Designing a minibinder against a DUF1203 domain-containing protein

Target sequence: MTSFRLSGLDPAPFAPLFALSDDALAQQHILRMRADSHPGYPCRVSLEDAFEGDVLLLLPFEHLPEASPYRSSGPIFVRQDAPRRVLAPGEVPPYVTRRTISLRVYDDAHQMIAADVVDGPSVGDALRHAFVDPHAAYIHLHNAKRGCFSCRADRIA

Starting binder: GDDDDDDDLTEEEREEVEEALEDIAEHLDDEMIRQIRSQVRRMLAHPELLSPEQRAWLRRMLAALQ

Predicted complex (target, then binder):
């Protein structure tokens, strides 16, 4: 039975950024902020919207760095001290289900071979369907309206 | 002064800032943009707590996220 796993980003590249001054962050086009509400500040490391009082960075991130026509980057939120989230097989968290999701299916050559826009609660079924294709190597989830990167899905047995 | 800002950037630096701001405006949804605007307005309400570089960055961001 085909299933999937959603994973947050590795926090290691982001950890040193939190130690920078606000001036150094501004020079890199990064903004430090504190969440003033929940939800609304989705952390790409923990796959959880930050809670009021949490410190975050808004920063540019190259979510698809590979040499392909789909090489791309965009802004993400990352919460300070966020633990990396690796979800259980088939689990889809509120971070995803509360949003409309653009699914982008890539093959081993990093070419986009399929795409769809689905309501968050339907993401699990859509991922299982997409991973039936043996050429689907990984799937990126983006927030559908403006398209910022959300997280990565991988097939699991 | 507290308002020394935009004229200190080279043309290349202005282009980099404009690209970063356009990227934010184009890729975040309206809810996230509203929240960023709110945070930036709060920071700018106390400009004496900000460096000139922070003030310049935040003012450009606020203008771009209108």
């Amino acid at each position: 039975m085909t299933s999937f796993r959603l994973s947050g980003l590795d926090p290691a590249p982001f950890a040193p950024l939190f130690a920078l001054s606000d001036d150094a962050l501004a020079q890199q086009h990064i903004l430090r902020m504190r969440a003033d509400s929940h939800p609304g500040y989705p952390c790409r490391v923990s796959l959880e919207d930050a809670f009021e009082g949490d410190v975050l960075l808004l920063l540019p991130f190259e979510h698809l760095p590979e040499a392909s026509p789909y090489r791309s980057s965009g802004p993400i939120f990352v919460r300070q001290d966020a633990p990396r989230r690796v979800l259980a097989p088939g689990e889809v968290p509120p971070y995803v289900t509360r949003r409309t999701i653009s699914l982008r299916v890539y093959d081993d050559a990093h070419q986009m071979i399929a795409a769809d826009v689905v309501d968050g609660p339907s993401v699990g079924d859509a991922l299982r369907h997409a991973f039936v294709d043996p050429h689907a190597a990984y799937i990126h989830l983006h927030n559908a309206k403006r398209g910022c990167f959300s997280c990565r899905a991988d097939r699991i047995a | 002064g507290d308002d020394d800002d935009d004229d200190d950037l080279t043309e290349e630096e202005r282009e980099e800032v404009e690209e970063a701001l356009e990227d934010i405006a184009e890729h975040l949804d309206d809810e996230m943009i509203r929240q960023i605007r709110s945070q930036v307005r709060r920071m700018l309400a106390h400009p004496e707590l900000l460096s000139p570089e922070q003030r310049a960055w935040l003012r450009r961001m606020l203008a771009a996220l209108q």

All structures here are computed rather than measured, so every effect on binding is a prediction.

1. What happens when the starting binder receives D23I in its first helix and Q39M in its second? Predicted affinity falls, and the starting design remains the incumbent. Binder D23 only grazes target S73, G74 and P75, whereas Q39 rests on target M33 and hydrogen-bonds to target Y41 and the R34 backbone. Methionine cannot reproduce those bonds, a possible cost, but the variant has no reliable pose to confirm it.

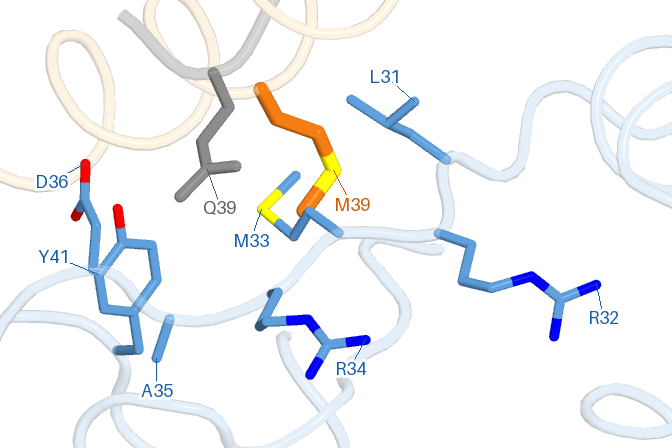
Q39M laid onto the earlier design's pose near target M33, R34 and Y41, with the old side chain gray, the new one orange and target residues blue. In every panel, a dashed line is a polar contact in that particular model; the text goes by what most predictions agree on, which may be fewer bonds.

2. How does the binder fare with E16I in the first helix and L28I in the loop after it? The pair is computed to be unfavorable and is dropped. Binder E16 hardly reaches target H29, while L28 lies against target L58, P75 and C148 and hydrogen-bonds through its backbone to target R146. Isoleucine branches closer to the backbone and may fit this loop poorly, though the variant's placement is uncertain.

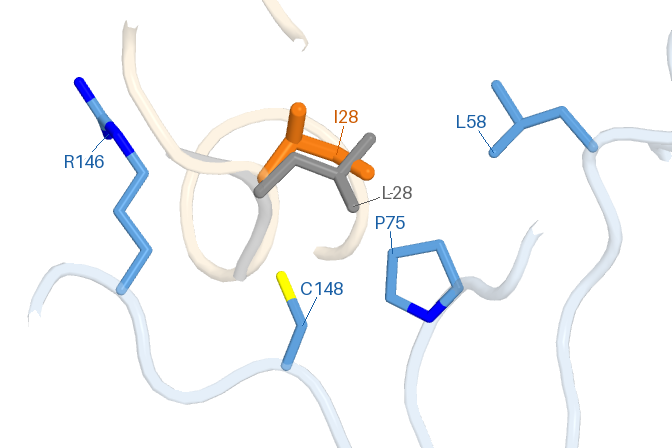
L28I with target L58, P75, R146 and C148.

3. What comes of pairing E16R with D30K, at the start of the binder's second helix? The modelled interaction gets weaker, so the incumbent stays. Binder D30 forms a salt bridge with target R146, and lysine would substitute a like charge. Repulsion is plausible, but no dependable pose emerges and E16R may also contribute.

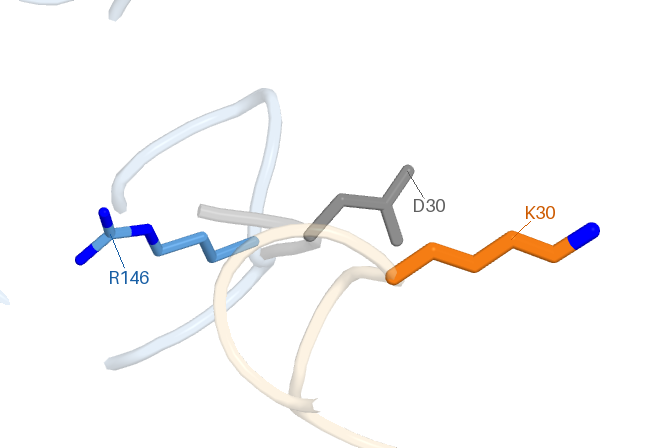
D30K with target R146.

4. How do A20V and I24M, a turn apart on the binder's first helix, affect the design? Predicted affinity rises sharply, and this variant becomes the incumbent. Valine keeps alanine's contact with target H29 and adds P60, while methionine keeps isoleucine's contact with target L58 and adds P75. Binder W57 also gains a hydrogen bond to the target I30 backbone, although binder L28 loses its hold on target L58 and R146. Fuller coverage of a largely nonpolar surface probably helps, with the two replacements' shares unresolved.

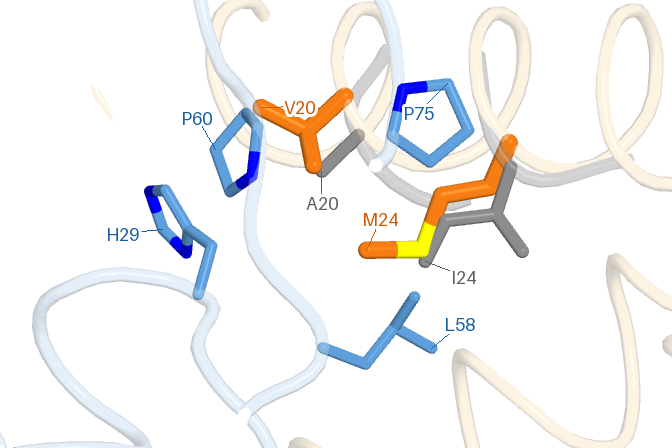
I24M and A20V with target H29, L58, P60 and P75.

5. What follows from M32T in the binder's second helix and E53V in its third? The variant is superior by the score, and both replacements carry forward. Threonine retains methionine's contact with target F77 but gives up P42. Binder E53 lies against target D23 and Q27, whereas valine settles on target A26. Removing an acid from beside an aspartate may help, although the contacts do not show which replacement matters.

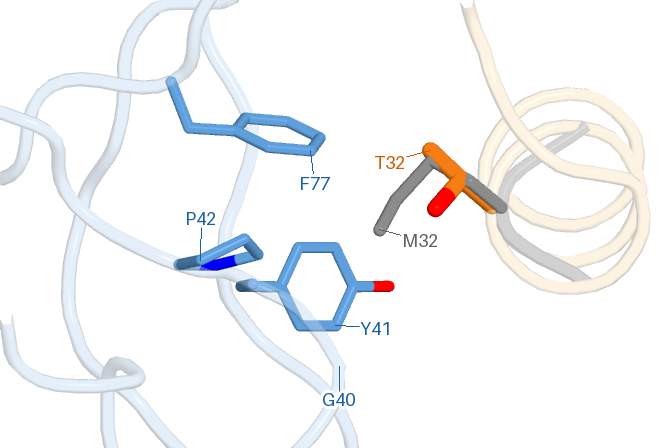
M32T with target G40, Y41, P42 and F77.

6. Where does the design stand with V20L and the loop replacement D29Y? The modelled interaction gets much weaker, and both are discarded. Binder V20 fits against target H29 and P60, and D29 just brushes target R146. Leucine may crowd the first site, or tyrosine may remove a useful negative charge near the second. Without a trustworthy pose, the cause stays open.

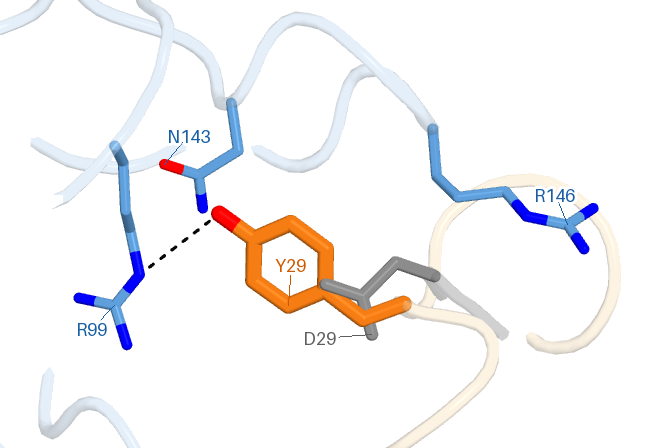
D29Y with target R99, N143 and R146.

7. What is the effect of M24T together with L58F in the binder's third helix? Predicted affinity falls steeply, leaving the incumbent in place. Binder M24 spans target L58 and P75, while the binder's own L58 scarcely meets target L31. A short, polar threonine would probably cover less of methionine's patch, but the complex cannot be modelled confidently and phenylalanine may share the blame.

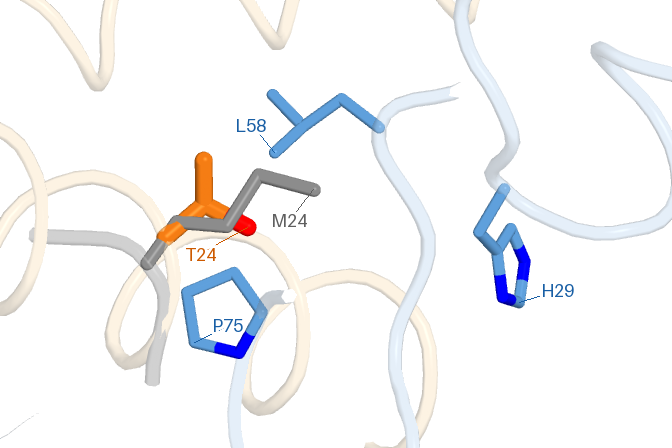
M24T with target H29, L58 and P75.

8. How does V20I combine with Q39V? The combination is computed to be highly unfavorable and is set aside. Binder Q39 hydrogen-bonds to target D36, Y41 and the R34 backbone, which a valine side chain cannot do. Isoleucine also adds bulk where binder V20 meets target H29 and P60. Either could hurt, and the variant's pose is too uncertain to separate them.

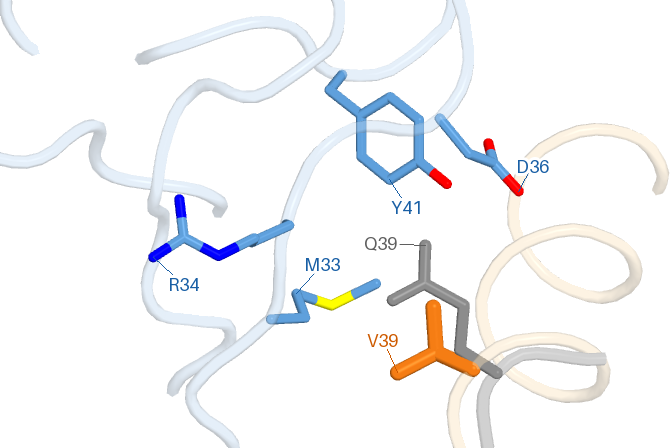
Q39V with target M33, R34, D36 and Y41.

9. What results from M24I, which restores the starting residue, alongside D30S? This variant is far inferior by the score and is not kept. Isoleucine still touches target L58 and P75, but serine replaces the salt bridge to target R146 with a glancing contact. Binder Q39 and W57 also lose hydrogen bonds. The missing charge pair is a likely cost, consistent with D30K, though isoleucine may also fit less well than methionine.

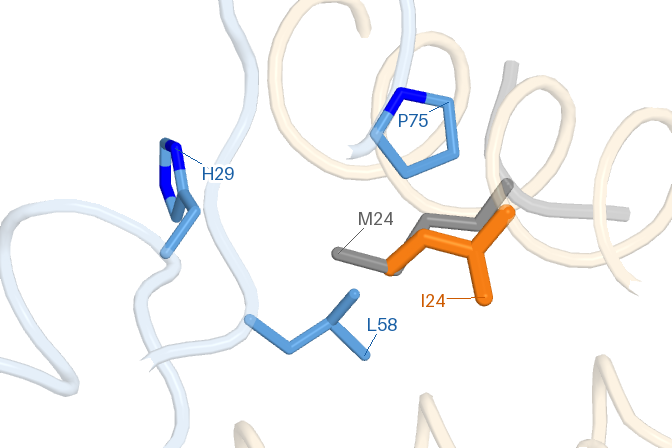
M24I with target H29, L58 and P75.

10. What do M43E in the binder's second helix and V53K in its third do? Predicted affinity falls, and the incumbent holds. Binder M43 sits on target L31, whereas glutamate finds no lasting partner, as might be expected of a charge facing a leucine. Lysine contacts target Q27 in place of valine's A26. Binder Q39 also exchanges its bonds to target D36 and the R34 backbone for one to the R32 backbone, so the cost may be spread out.

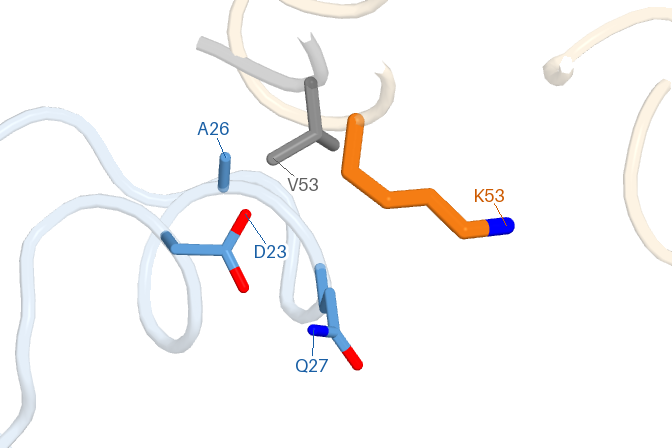
V53K with target D23, A26 and Q27.

11. How does the binder respond to V20T and Q39E, both close in shape to the residues they replace? The modelled interaction weakens, so neither is adopted. Threonine loses valine's contact with target P60 and only skims H29. Glutamate stays on target M33 but makes none of glutamine's hydrogen bonds, probably because it lacks the amide donor and brings a negative charge near target D36. Similar shape seems insufficient when the chemistry changes.

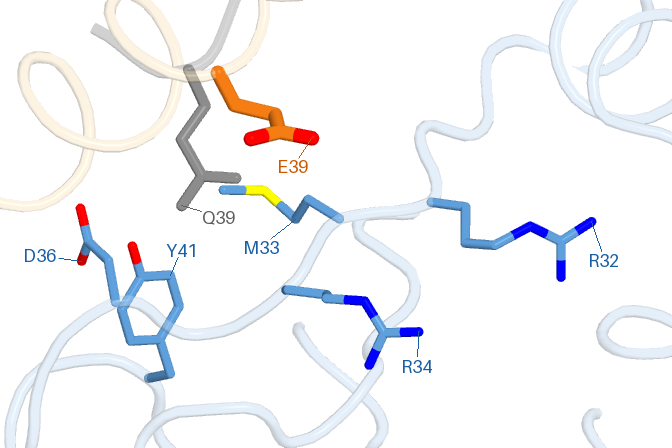
Q39E with target R32, M33, R34, D36 and Y41.

12. What happens with E16L and L28K? Predicted affinity drops sharply, and the incumbent is unchanged. Binder E16 rests on target H29, and L28 on target P75. Lysine would bring a positive charge to a nonpolar contact near target R146, a plausible mismatch, although the variant yields no convincing pose.

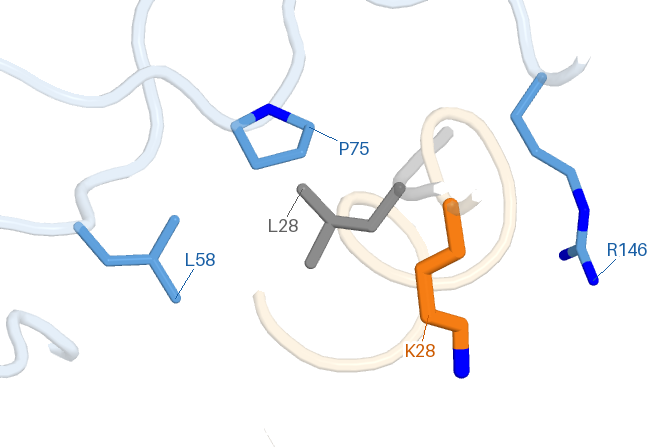
L28K laid onto the earlier design's pose, with target L58, P75 and R146.

13. What does A25V in the binder's first helix do when joined by L58F? The pair is computed to be strongly unfavorable and is rejected. Valine preserves alanine's backbone hydrogen bond to target R146, and phenylalanine makes fuller contact with target L31 than leucine does. Binder Q39 loses its bond to target D36, and W57 its bond to the target I30 backbone. The extra bulk may shift the helices, but the contacts do not readily explain so large a decline.

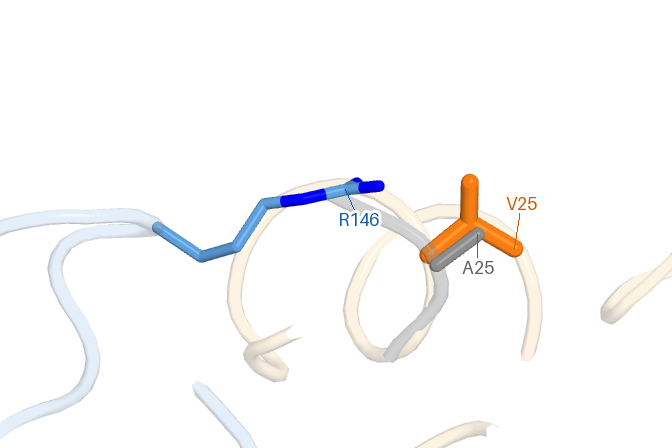
A25V with target R146.

14. How do D23M and S38R, on the binder's first and second helices, change the picture? The modelled interaction gets stronger, making this the new incumbent. Aspartate offers a hydrogen bond to target S73, while methionine stretches across target P60, S73, G74 and P75, a proline-flanked surface suited to a flexible nonpolar chain. Serine has no stable partner, but arginine forms a salt bridge with target D36, as binder Q39 lets go of that residue. Both new interactions could contribute.

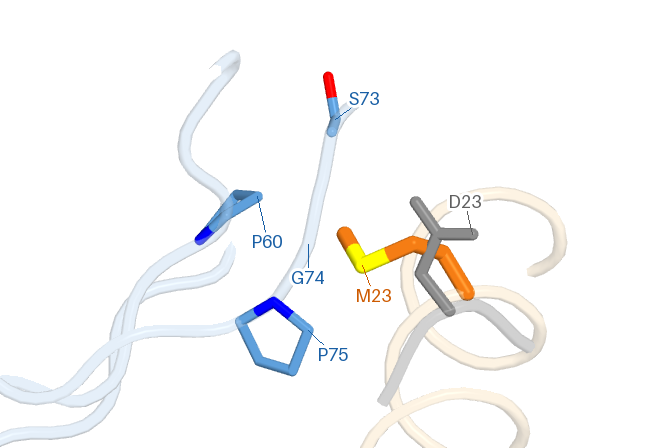
D23M with target P60, S73, G74 and P75.

15. What comes of S51T and W57L, just before and within the binder's third helix? The variant is much inferior by the score, so the incumbent stays. Threonine keeps serine's hydrogen bond to target D23 and adds some packing there. Leucine retains tryptophan's contact with target A26 but loses H29 and the hydrogen bond to the target I30 backbone. Losing the indole, with its broad face and NH donor, is the likelier cause.

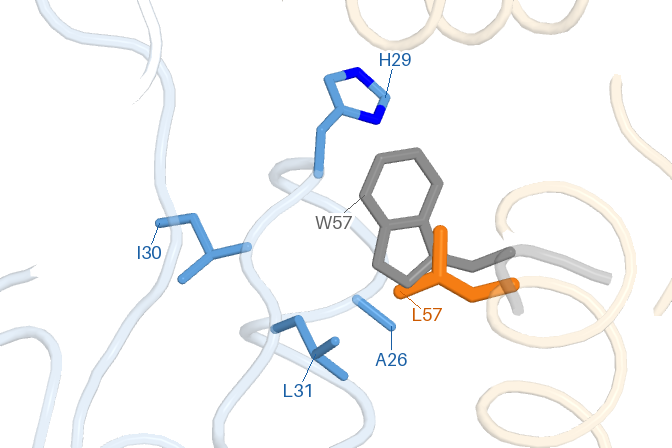
W57L with target A26, H29, I30 and L31.

16. How does E16L fare when paired with Q35S in the binder's second helix? Predicted affinity falls, and neither replacement carries forward. Leucine contacts target H29, as glutamate does. Glutamine lies across target G40 and Y41, but the shorter serine reaches only Y41. Reduced coverage may explain the decline, though both variants containing E16L lose ground, so it cannot be cleared.

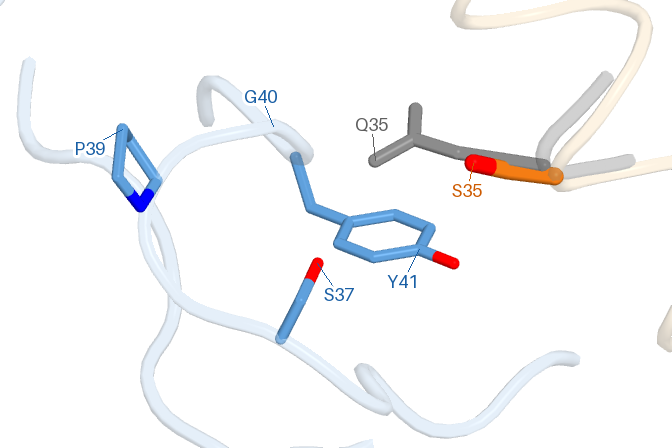
Q35S with target S37, P39, G40 and Y41.

17. What is the effect of I33R in the binder's second helix and Q54E in its third? Predicted affinity is about the same, and the incumbent is retained. Isoleucine has only a marginal contact with target R146, and arginine has no consistent partner. Glutamate keeps glutamine's contact with target D22 and adds target D23, but puts a like charge near D22. Added packing and repulsion may offset each other.

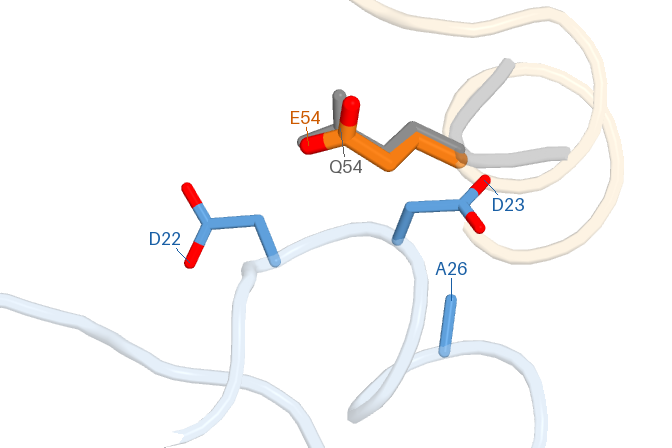
Q54E with target D22, D23 and A26.

18. What follows from M23S and H27E, both in the binder's first helix? The pair is computed to be unfavorable and is dropped. Methionine covers target P60, S73, G74 and P75, whereas serine only grazes the last two. Glutamate keeps histidine's contact with target P75 and adds C148. The uncovered patch is the more evident cost, in keeping with the earlier gain when methionine arrived.

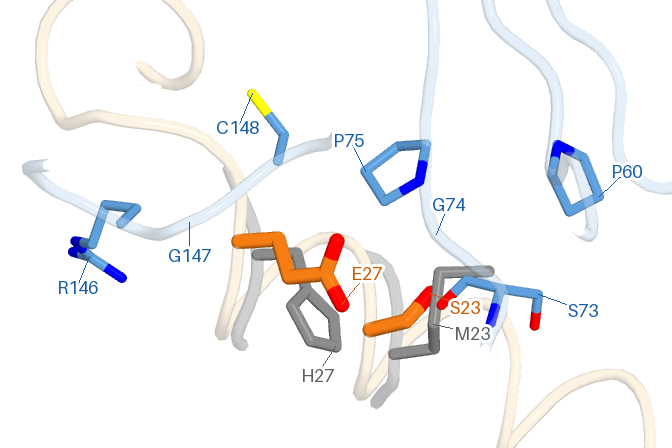
H27E and M23S with target P60, S73, G74, P75 and C148.

19. How does the design fare with V20Q and Q39L? The modelled interaction becomes far weaker, and the incumbent stands. Glutamine at position 20 keeps valine's contact with target H29, hydrogen-bonds to its side chain and backbone, and reaches P60. Leucine lies against target M33, D36 and Y41 but forfeits the bonds of binder Q39 to Y41 and the R34 backbone. New contacts apparently fail to make up for those bonds, or position 20 lacks room for a longer side chain.

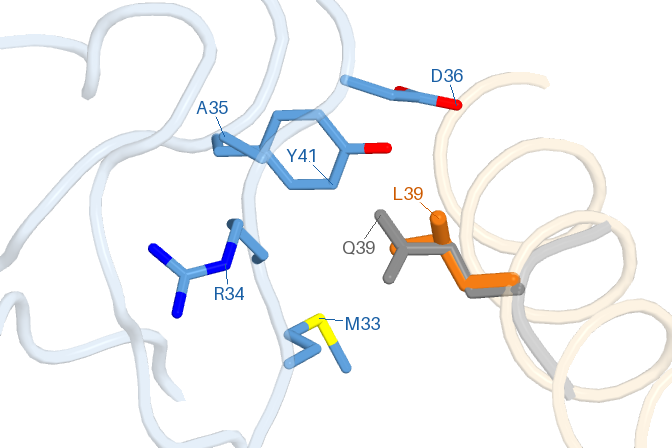
Q39L with target M33, R34, A35, D36 and Y41.

The best design is variant 14, which carries A20V, D23M, I24M, M32T, S38R and E53V. Its interface is modelled with confidence, and it is far superior to the starting binder by the score.

Final binder: GDDDDDDDLTEEEREEVEEVLEMMAEHLDDETIRQIRRQVRRMLAHPELLSPVQRAWLRRMLAALQ

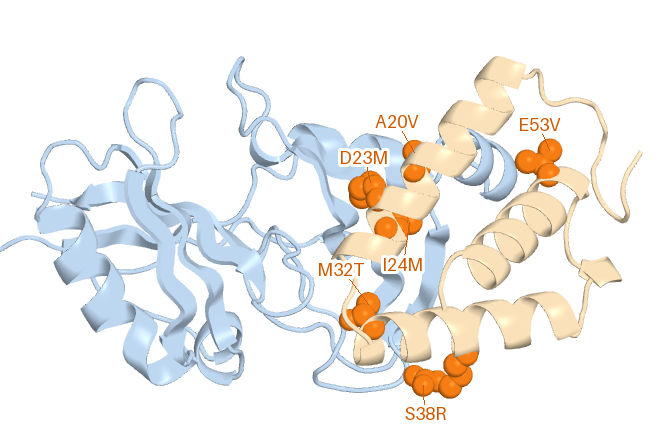
The final complex, with the target pale blue, the binder pale orange and side chains that differ from the start as orange spheres.

Because replacements come in pairs, each preference is an inference. On the binder's first helix and following loop, the predictions favor nonpolar coverage of target H29, P60 and P75: a compact valine at 20, methionines at 23 and 24, and leucine at 28.

On the second helix, they favor an acid at binder position 30 for target R146, and arginines at 38 and 42 for target D36. Binder Q35 covers target G40 and Y41, and Q39 supplies an amide for target Y41 and the R34 backbone. Every variant that replaces Q39 does worse. Binder T32, I36 and M43 rest on target F77, L58 and L31, respectively. On the third helix, the predictions favor valine at 53 and tryptophan at 57, whose ring meets target A26 and H29 and bonds to the I30 backbone.

The predictions argue against larger or polar residues at binder position 20, short polar ones at 23 and 24, lysine at 28, loss of the acid at 30, glutamate at 43 and phenylalanine at 58. They also discourage trading the hydrogen bonds of Q39 or W57 for nonpolar contact alone.